# Nanobody design against a PIN domain-containing protein from Eubacteriales

Target sequence: MRVTVDTNVLISALGWNGAEAAVLEMVLDCSLDLCISTQILSEFYRVVQYPKLGFTDEEIDGFIGRLLPKAILLTPSKKINAVEADPDDDKIIECAVEGKSSYIITGDKHLLQLCEYEGIGILKASEFLQIISSNNKL

Starting nanobody, numbered sequentially along the chain: QVQLVESGGGLVQPGGSLRLSCVDSRSGVRLLLMNWYRQAPGKERELVAALFDDGVTYYADSVKGRFTISRDNAKNTVYLQMRDLKPEDTAVYYCNLLSEEDSIGGPWGQGTQVTVSS

A model of the two together, with the target as the first chain:
Amino acid sequence: MRVTVDTNVLISALGWNGAEAAVLEMVLDCSLDLCISTQILSEFYRVVQYPKLGFTDEEIDGFIGRLLPKAILLTPSKKINAVEADPDDDKIIECAVEGKSSYIITGDKHLLQLCEYEGIGILKASEFLQIISSNNKL
Amino acid sequence: QVQLVESGGGLVQPGGSLRLSCVDSRSGVRLLLMNWYRQAPGKERELVAALFDDGVTYYADSVKGRFTISRDNAKNTVYLQMRDLKPEDTAVYYCNLLSEEDSIGGPWGQGTQVTVSS
């Protein structure tokens, strides 16, 4: 199963032990495939270095060094204009479409209001974990 | 059809320097993310350095201050300058380049051996 996450999900996974971290641990243990674009990755790397977030270089670089070898890196070629209120959200959809992700995992209200795009489900990390738990219950 | 060739590896003493090159034969291709990985025997492949098309760089903690990633667009070449080499830098080094024309994954080279030993 392939998923795409937004920058804030990546930041939350680095800094907090919650649903976002649980999703990223599935990527790191190879039970979930992550599609990430060069644009999302570049934005994440810039933002996590902001002093107000309080991450050390060791934390940031350790996270990047573990994540990138396990992620499906891509460079979306098709432009998508799906979110009028925030065009930066379109790059998340572009990544998910190019990578053929089953889900976009986000906390962004504008993305969540779409509910889905071209068969790609759009939901919060906690909602995704509930779906995976229900499908694996035996 | 993989057209990446790594070179510049070899045997070097501790404290020495090497310059790795990665040549992309795909003419006229704009590179968006340029990566160097390494893999030591019995270990997982690790990311060593990355260069984004906007000039932002990443380095693993173990190589910060010693390694420099750079590019020469005229030659379609990406470099890894390695200084103050240590025995723990011994590995096969691979480049991975993502371009505008790569939808997923981009090509990998065959690797170049770096051995740091007295």
């Amino acid at each position: 199963m392939r998923v795409t996450v937004d920058t804030n999900v990546l930041i939350s996974a680095l800094g907090w032990n919650g649903a976002e971290a649980a999703v990223l641990e599935m990527v790191l243990d190879c039970s979930l495939d992550l599609c990430i674009s060069t644009q999302i990755l570049s934005e994440f790397y810039r933002v996590v270095q902001y002093p107000k977030l309080g991450f050390t270089d060791e934390e940031i670089d350790g996270f990047i060094g573990r994540l990138l070898p396990k992620a499906i890196l891509l460079t979306p070629s098709k432009k998508i204009n799906a979110v009028e209120a925030d065009p930066d959200d379109d790059k998340i959809i572009e990544c998910a479409v190019e990578g053929k992700s089953s889900y976009i995992i986000t906390g962004d209200k504008h993305l969540l209001q779409l509910c889905e795009y071209e068969g790609i489900g759009i939901l919060k990390a906690s909602e995704f974990l509930q779906i995976i738990s229900s499908n694996n219950k035996l | 059809q993989v057209q990446l060739v790594e070179s510049g590896g070899g045997l070097v003493q501790p404290g020495g320097s090497l310059r790795l090159s990665c040549v992309d034969s795909r003419s006229g291709v704009r590179l968006l993310l340029m990566n160097w990985y390494r893999q030591a025997p019995g270990k997982e492949r690790e990311l060593v350095a990355a260069l984004f098309d906007d000039g932002v760089t990443y380095y693993a903690d173990s190589v910060k201050g010693r390694f420099t990633i750079s590019r020469d667009n005229a030659k379609n070449t990406v470099y890894l300058q390695m200084r103050d080499l240590k025995p723990e830098d011994t590995a096969v080094y691979y480049c991975n380049l993502l371009s505008e024309e790569d939808s997923i994954g981009g090509p990998w080279g065959q690797g170049t051996q770096v051995t740091v030993s007295s």

All structures and binding outcomes here are computed predictions, not assay results.

## Trial 1: F52R and L98E

F52R and L98E were examined together, and the result was a loss of predicted binding relative to the starting design. In CDR2, F52 had packed against target L41 and S42, while L98 in CDR3 had lain against target T38 and L73 to T75. The variant had no reliable pose, perhaps because these partly nonpolar patches accommodated charge poorly.

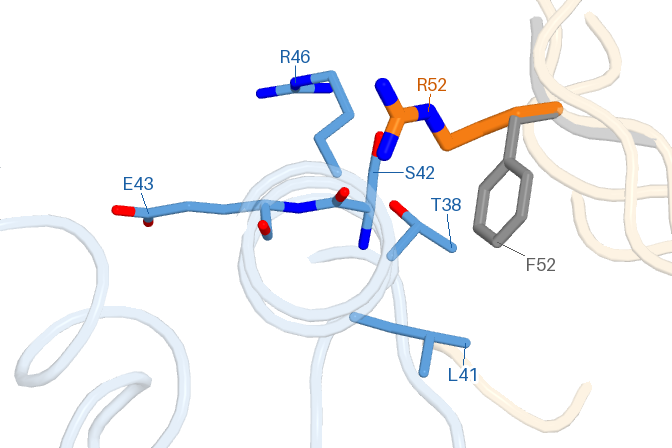
F52R on the parent's pose near target L41, S42 and R46, with the old side chain gray, the new one orange and target residues blue. Each close-up shows one of several predicted models, with close polar atoms joined by dashes; some don't hold up in repeat predictions, and the text doesn't count them.

## Trial 2: D102E and S103Y

The predicted effect of D102E and S103Y on binding was negative. The backbone of D102 had hydrogen-bonded to target T75, and S103 had grazed target L74, T75 and E98. Longer side chains may have disturbed this stretch of CDR3, although the variant could not be placed with confidence.

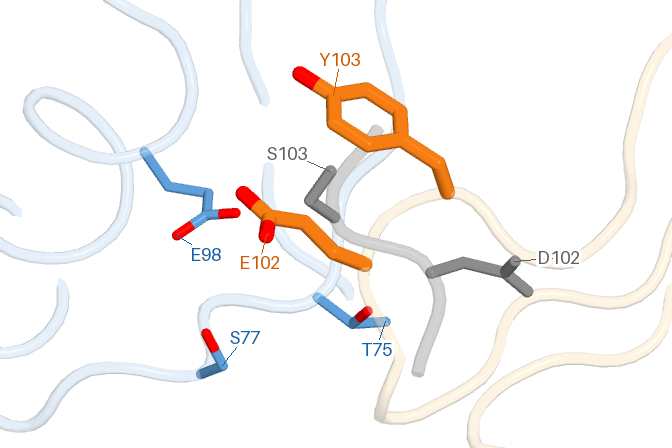
D102E and S103Y on the parent's pose, near target T75 and E98.

## Trial 3: N35R and D54N

N35R with D54N produced weaker modelled binding. N35 in CDR1 had only brushed target L73, whereas D54 in CDR2 had formed a salt bridge with target R46. No dependable pose emerged. Neutralizing D54 could explain the loss, as could introducing a bulky arginine at 35.

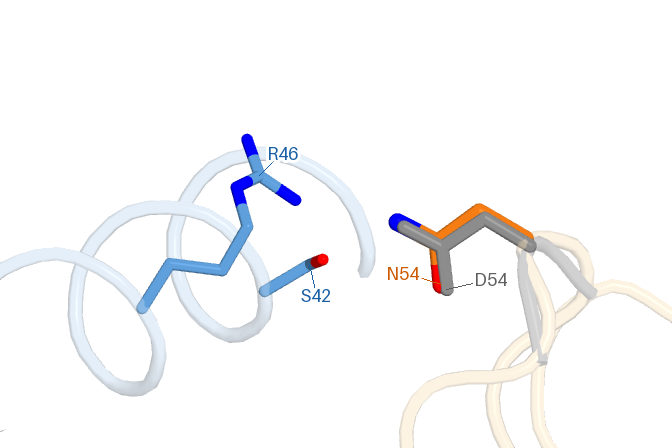
D54N on the parent's pose, beside target S42 and R46.

## Trial 4: L33I and S99Y

With L33I and S99Y, predicted binding weakened. L33 in CDR1 had rested against target T38, and the backbone of S99 had hydrogen-bonded to target T75. The new pose was uncertain, but isoleucine's earlier branching or tyrosine's bulk might have upset the fit.

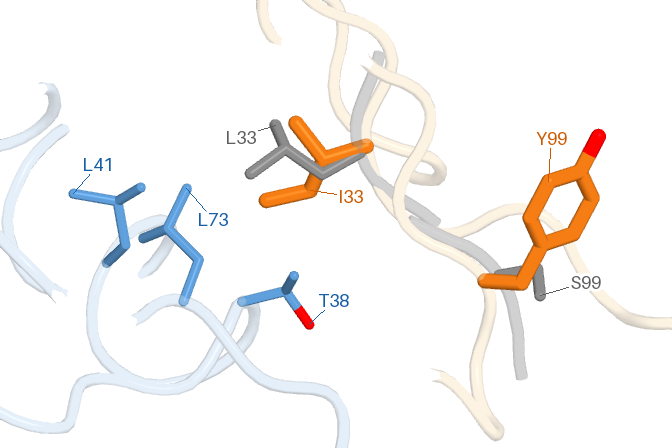
L33I and S99Y on the parent's pose, near target T38, L41 and L73.

## Trial 5: F52S and I104Y

Predicted affinity following F52S and I104Y turned out much lower. Serine removed the ring that had covered target L41 and S42, and tyrosine enlarged a CDR3 residue that had packed on target L74. Lost packing or crowding was plausible, with no trustworthy pose to distinguish them.

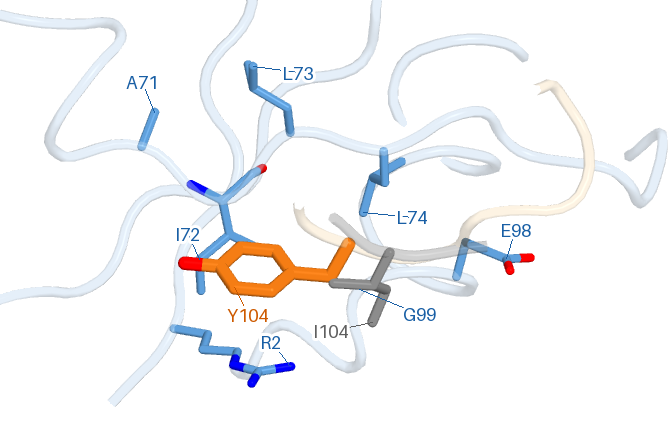
I104Y on the parent's pose, near target R2, I72, L74 and E98.

## Trial 6: F52Y and I104T

Following F52Y and I104T, computed binding was reduced, and the pose was unresolved. Tyrosine kept the ring at 52 but added a hydroxyl, which may have been unwelcome near target L41. Threonine also offered less nonpolar surface to target L74, so either change could have been responsible.

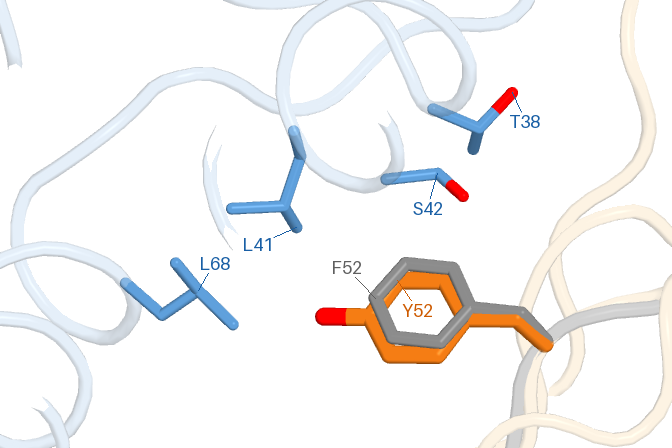
F52Y on the parent's pose, near target L41, S42 and L68.

## Trial 7: V56I and E101S

For V56I with E101S, the result was a gain in predicted binding over the starting design. I56 in CDR2 packed on target Y45, as valine had, and position 101 lacked a persistent target contact both before and after. Isoleucine may have covered the ring more fully, but the contacts did not explain the gain. Both changes entered the parent sequence.

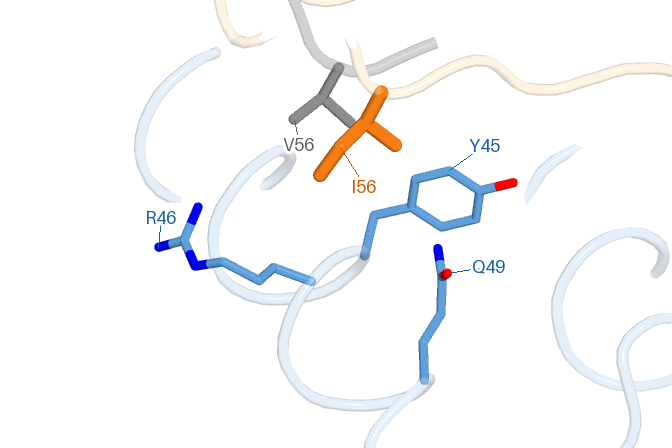
V56I beside target Y45, R46 and Q49.

## Trial 8: F52I and I104L

The effect of F52I and I104L on modelled binding was strongly negative. In the updated parent, F52 had packed on target Y45 as well as L41 and S42, while I104 had only skimmed target I72 to L74 and E98. The variant lacked a reliable pose. Both replacements were hydrophobic, which suggested that shape mattered, perhaps especially the flat ring at 52.

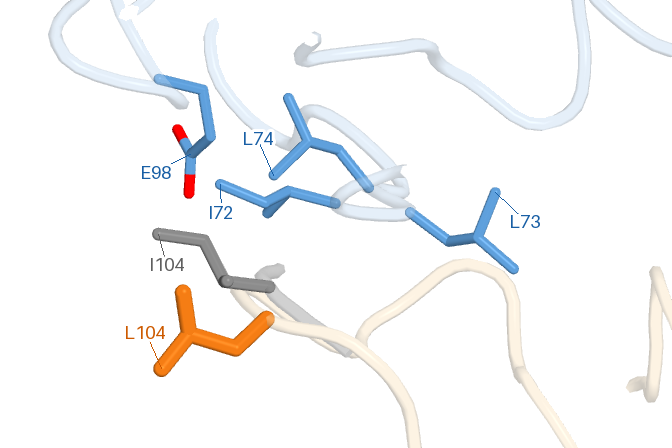
I104L on the parent's pose, near target I72, L74 and E98.

## Trial 9: S103M and G105M

S103M with G105M produced far weaker predicted binding. S103 and G105 had made backbone-to-backbone hydrogen bonds with target T75 and L73, respectively, and S103 had also hydrogen-bonded to and packed on target E98. Methionines may have obstructed this close approach of the chains, though their placement was uncertain.

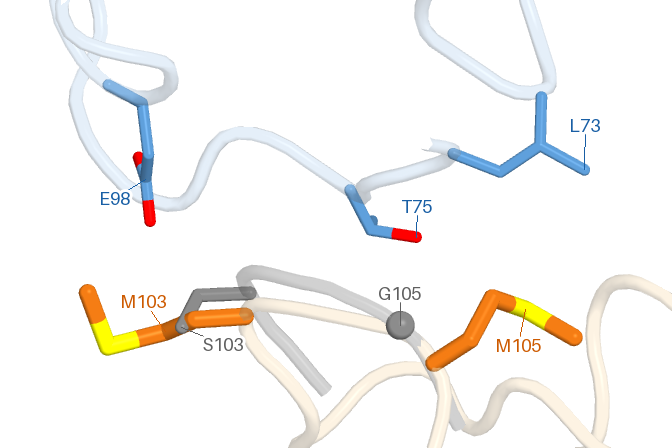
S103M and G105M near target L73, T75 and E98.

## Trial 10: Y58T and I104D

With Y58T and I104D, predicted binding weakened sharply. Y58 in CDR2 had packed against target Y45, D61 and I64 and hydrogen-bonded to that D61's backbone, a span too long for threonine. Aspartate, meanwhile, put a charge where I104 had made only glancing contacts. No convincing pose was found, and the likely cost of losing Y58 obscured the effect of the acid.

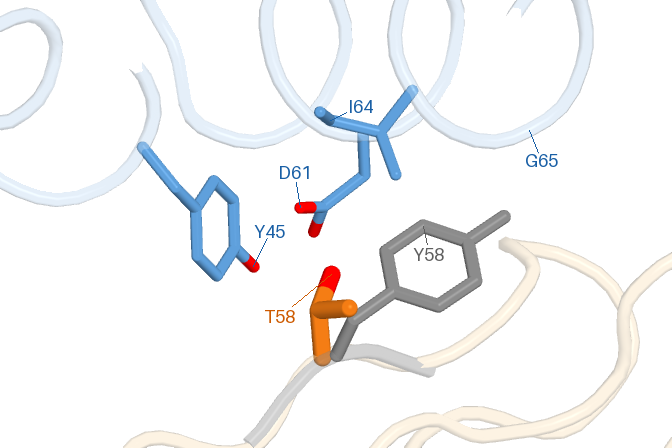
Y58T on the parent's pose, near target Y45, D61 and I64.

## Trial 11: D102Q and G105H

Computed affinity following D102Q and G105H turned out much lower, with no dependable pose. Both original residues had hydrogen-bonded through their backbones, D102 to target T75 and G105 to target L73. Together with trial 9, this suggested a need for glycine's small size or flexibility at 105, although neither trial isolated it.

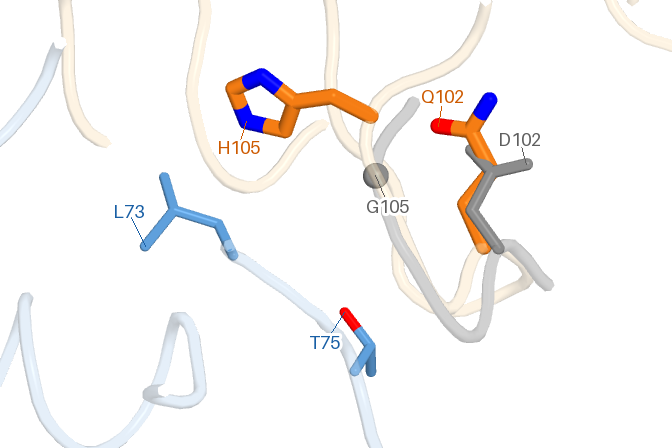
D102Q and G105H near target L73 and T75.

## Trial 12: S103N and I104E

Following S103N and I104E, predicted binding was enhanced. N103 gave up serine's hydrogen bonds and only brushed target E98, but E104 formed a salt bridge with target R2 and packed on target I72 and L74. Glutamate's length plausibly let it lie along those residues while reaching the arginine.

Elsewhere, binder L32 gained packing on target T38, the backbone of binder E100 bonded to target T75, and binder E44 lost its salt bridge with target K70. Both changes were carried forward.

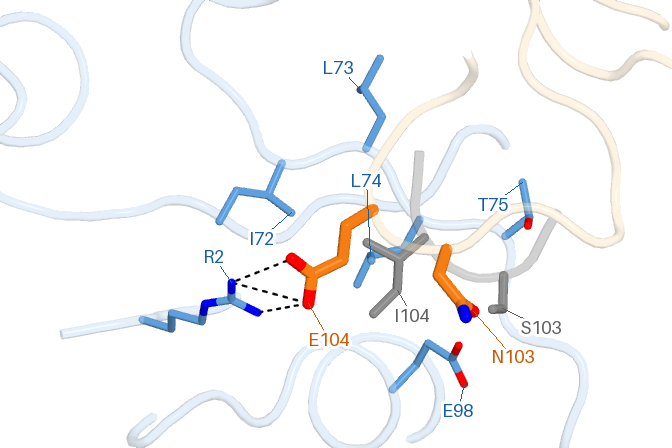
S103N and I104E near target R2, I72, L74 and E98.

## Trial 13: L33D and S101T

When L33D and S101T were examined, the result was a large loss of predicted binding relative to the parent sequence. L33 had packed on target T38, whereas S101 had scarcely touched target T75. The pose was unreliable, but exchanging a packing leucine for a charged residue seemed the likelier cause.

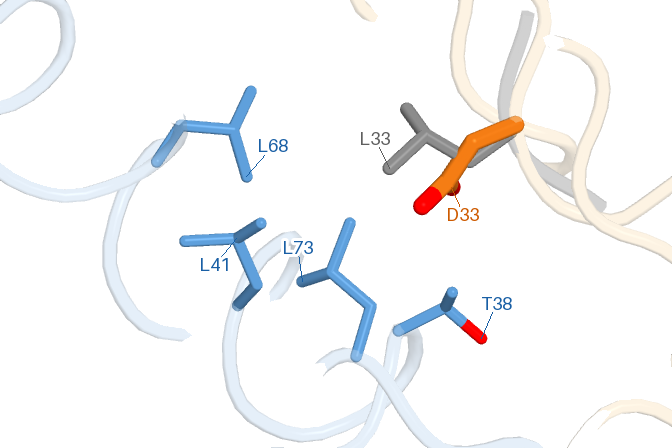
L33D on the parent's pose, near target T38, L41 and L68.

## Trial 14: L98I and E100N

The predicted effect of L98I and E100N on binding was positive. I98 kept leucine's packing on target L73 but not on T38 or T75, and N100 only grazed target T75, losing the backbone hydrogen bond. Binder L33 gained packing on target L68, while binder L32 lost its contact with target T38 and S99 its bond to target T75. Better seating of L33 may have helped, but the contacts alone did not account for the improvement. Both changes joined the parent sequence.

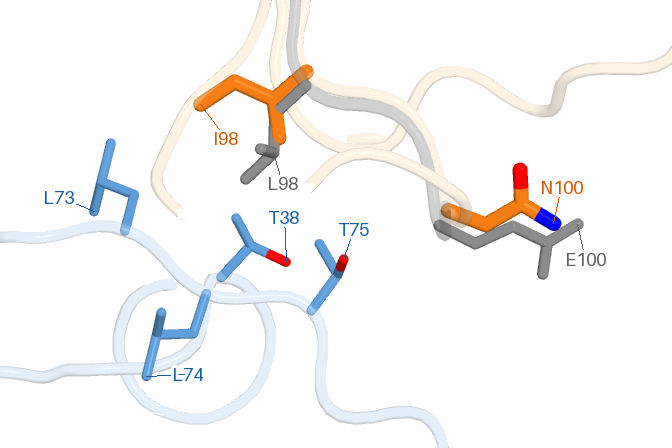
L98I and E100N near target T38, L73 and T75.

## Trial 15: I98Y and N100S

I98Y with N100S produced much weaker modelled binding. Y98 packed on target T38 as well as L73, S100 made no lasting contact, and binder L33 lost its packing on target L68. The larger ring may have displaced L33, though the serine's contribution could not be separated.

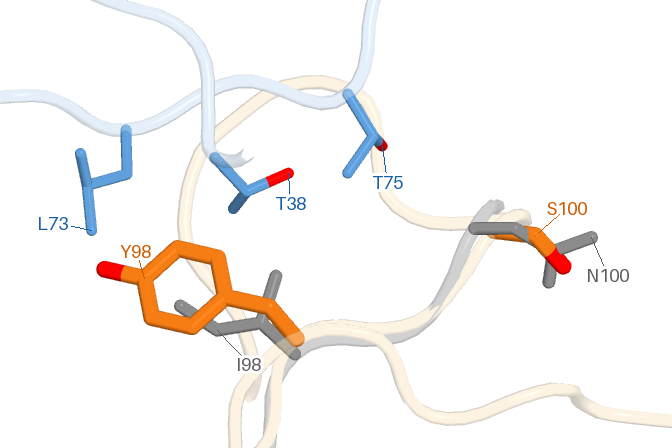
I98Y and N100S near target T38, L73 and T75.

## What the predictions favored

The best design came from trial 14 and carried V56I, L98I, E100N, E101S, S103N and I104E. It had a confidently modelled interface and was predicted to bind far better than the start.

Final sequence: QVQLVESGGGLVQPGGSLRLSCVDSRSGVRLLLMNWYRQAPGKERELVAALFDDGITYYADSVKGRFTISRDNAKNTVYLQMRDLKPEDTAVYYCNLISNSDNEGGPWGQGTQVTVSS

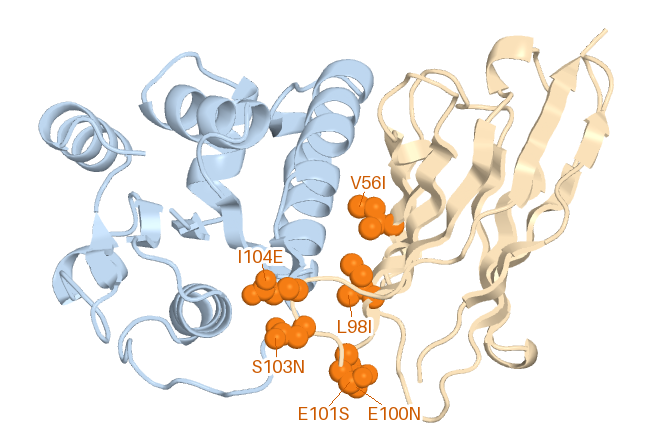
The final complex, with the target pale blue, the binder pale orange and side chains differing from the start as orange spheres.

Because changes came in pairs, preferences at single positions remained inferences. Against the target's helices, the predictions favored aromatic F52 and Y58 and aliphatic I56 around target Y45, with F52 extending to target L41 and Y58 to target I64. Binder L33 and framework L47 covered target L68, and framework Y37 met target P69.

Along target I72 to T75, they favored aliphatic I98 against L73 and backbone hydrogen bonds from binder G105 to L73 and binder D102 to T75. Complementary charges completed the interface: binder D54 with target R46, binder E104 with target R2, and binder K64 with target D61.

The predictions argued against replacing F52, shortening Y58, introducing charge at binder 33 or 98, and adding bulk at binder 98 or 105.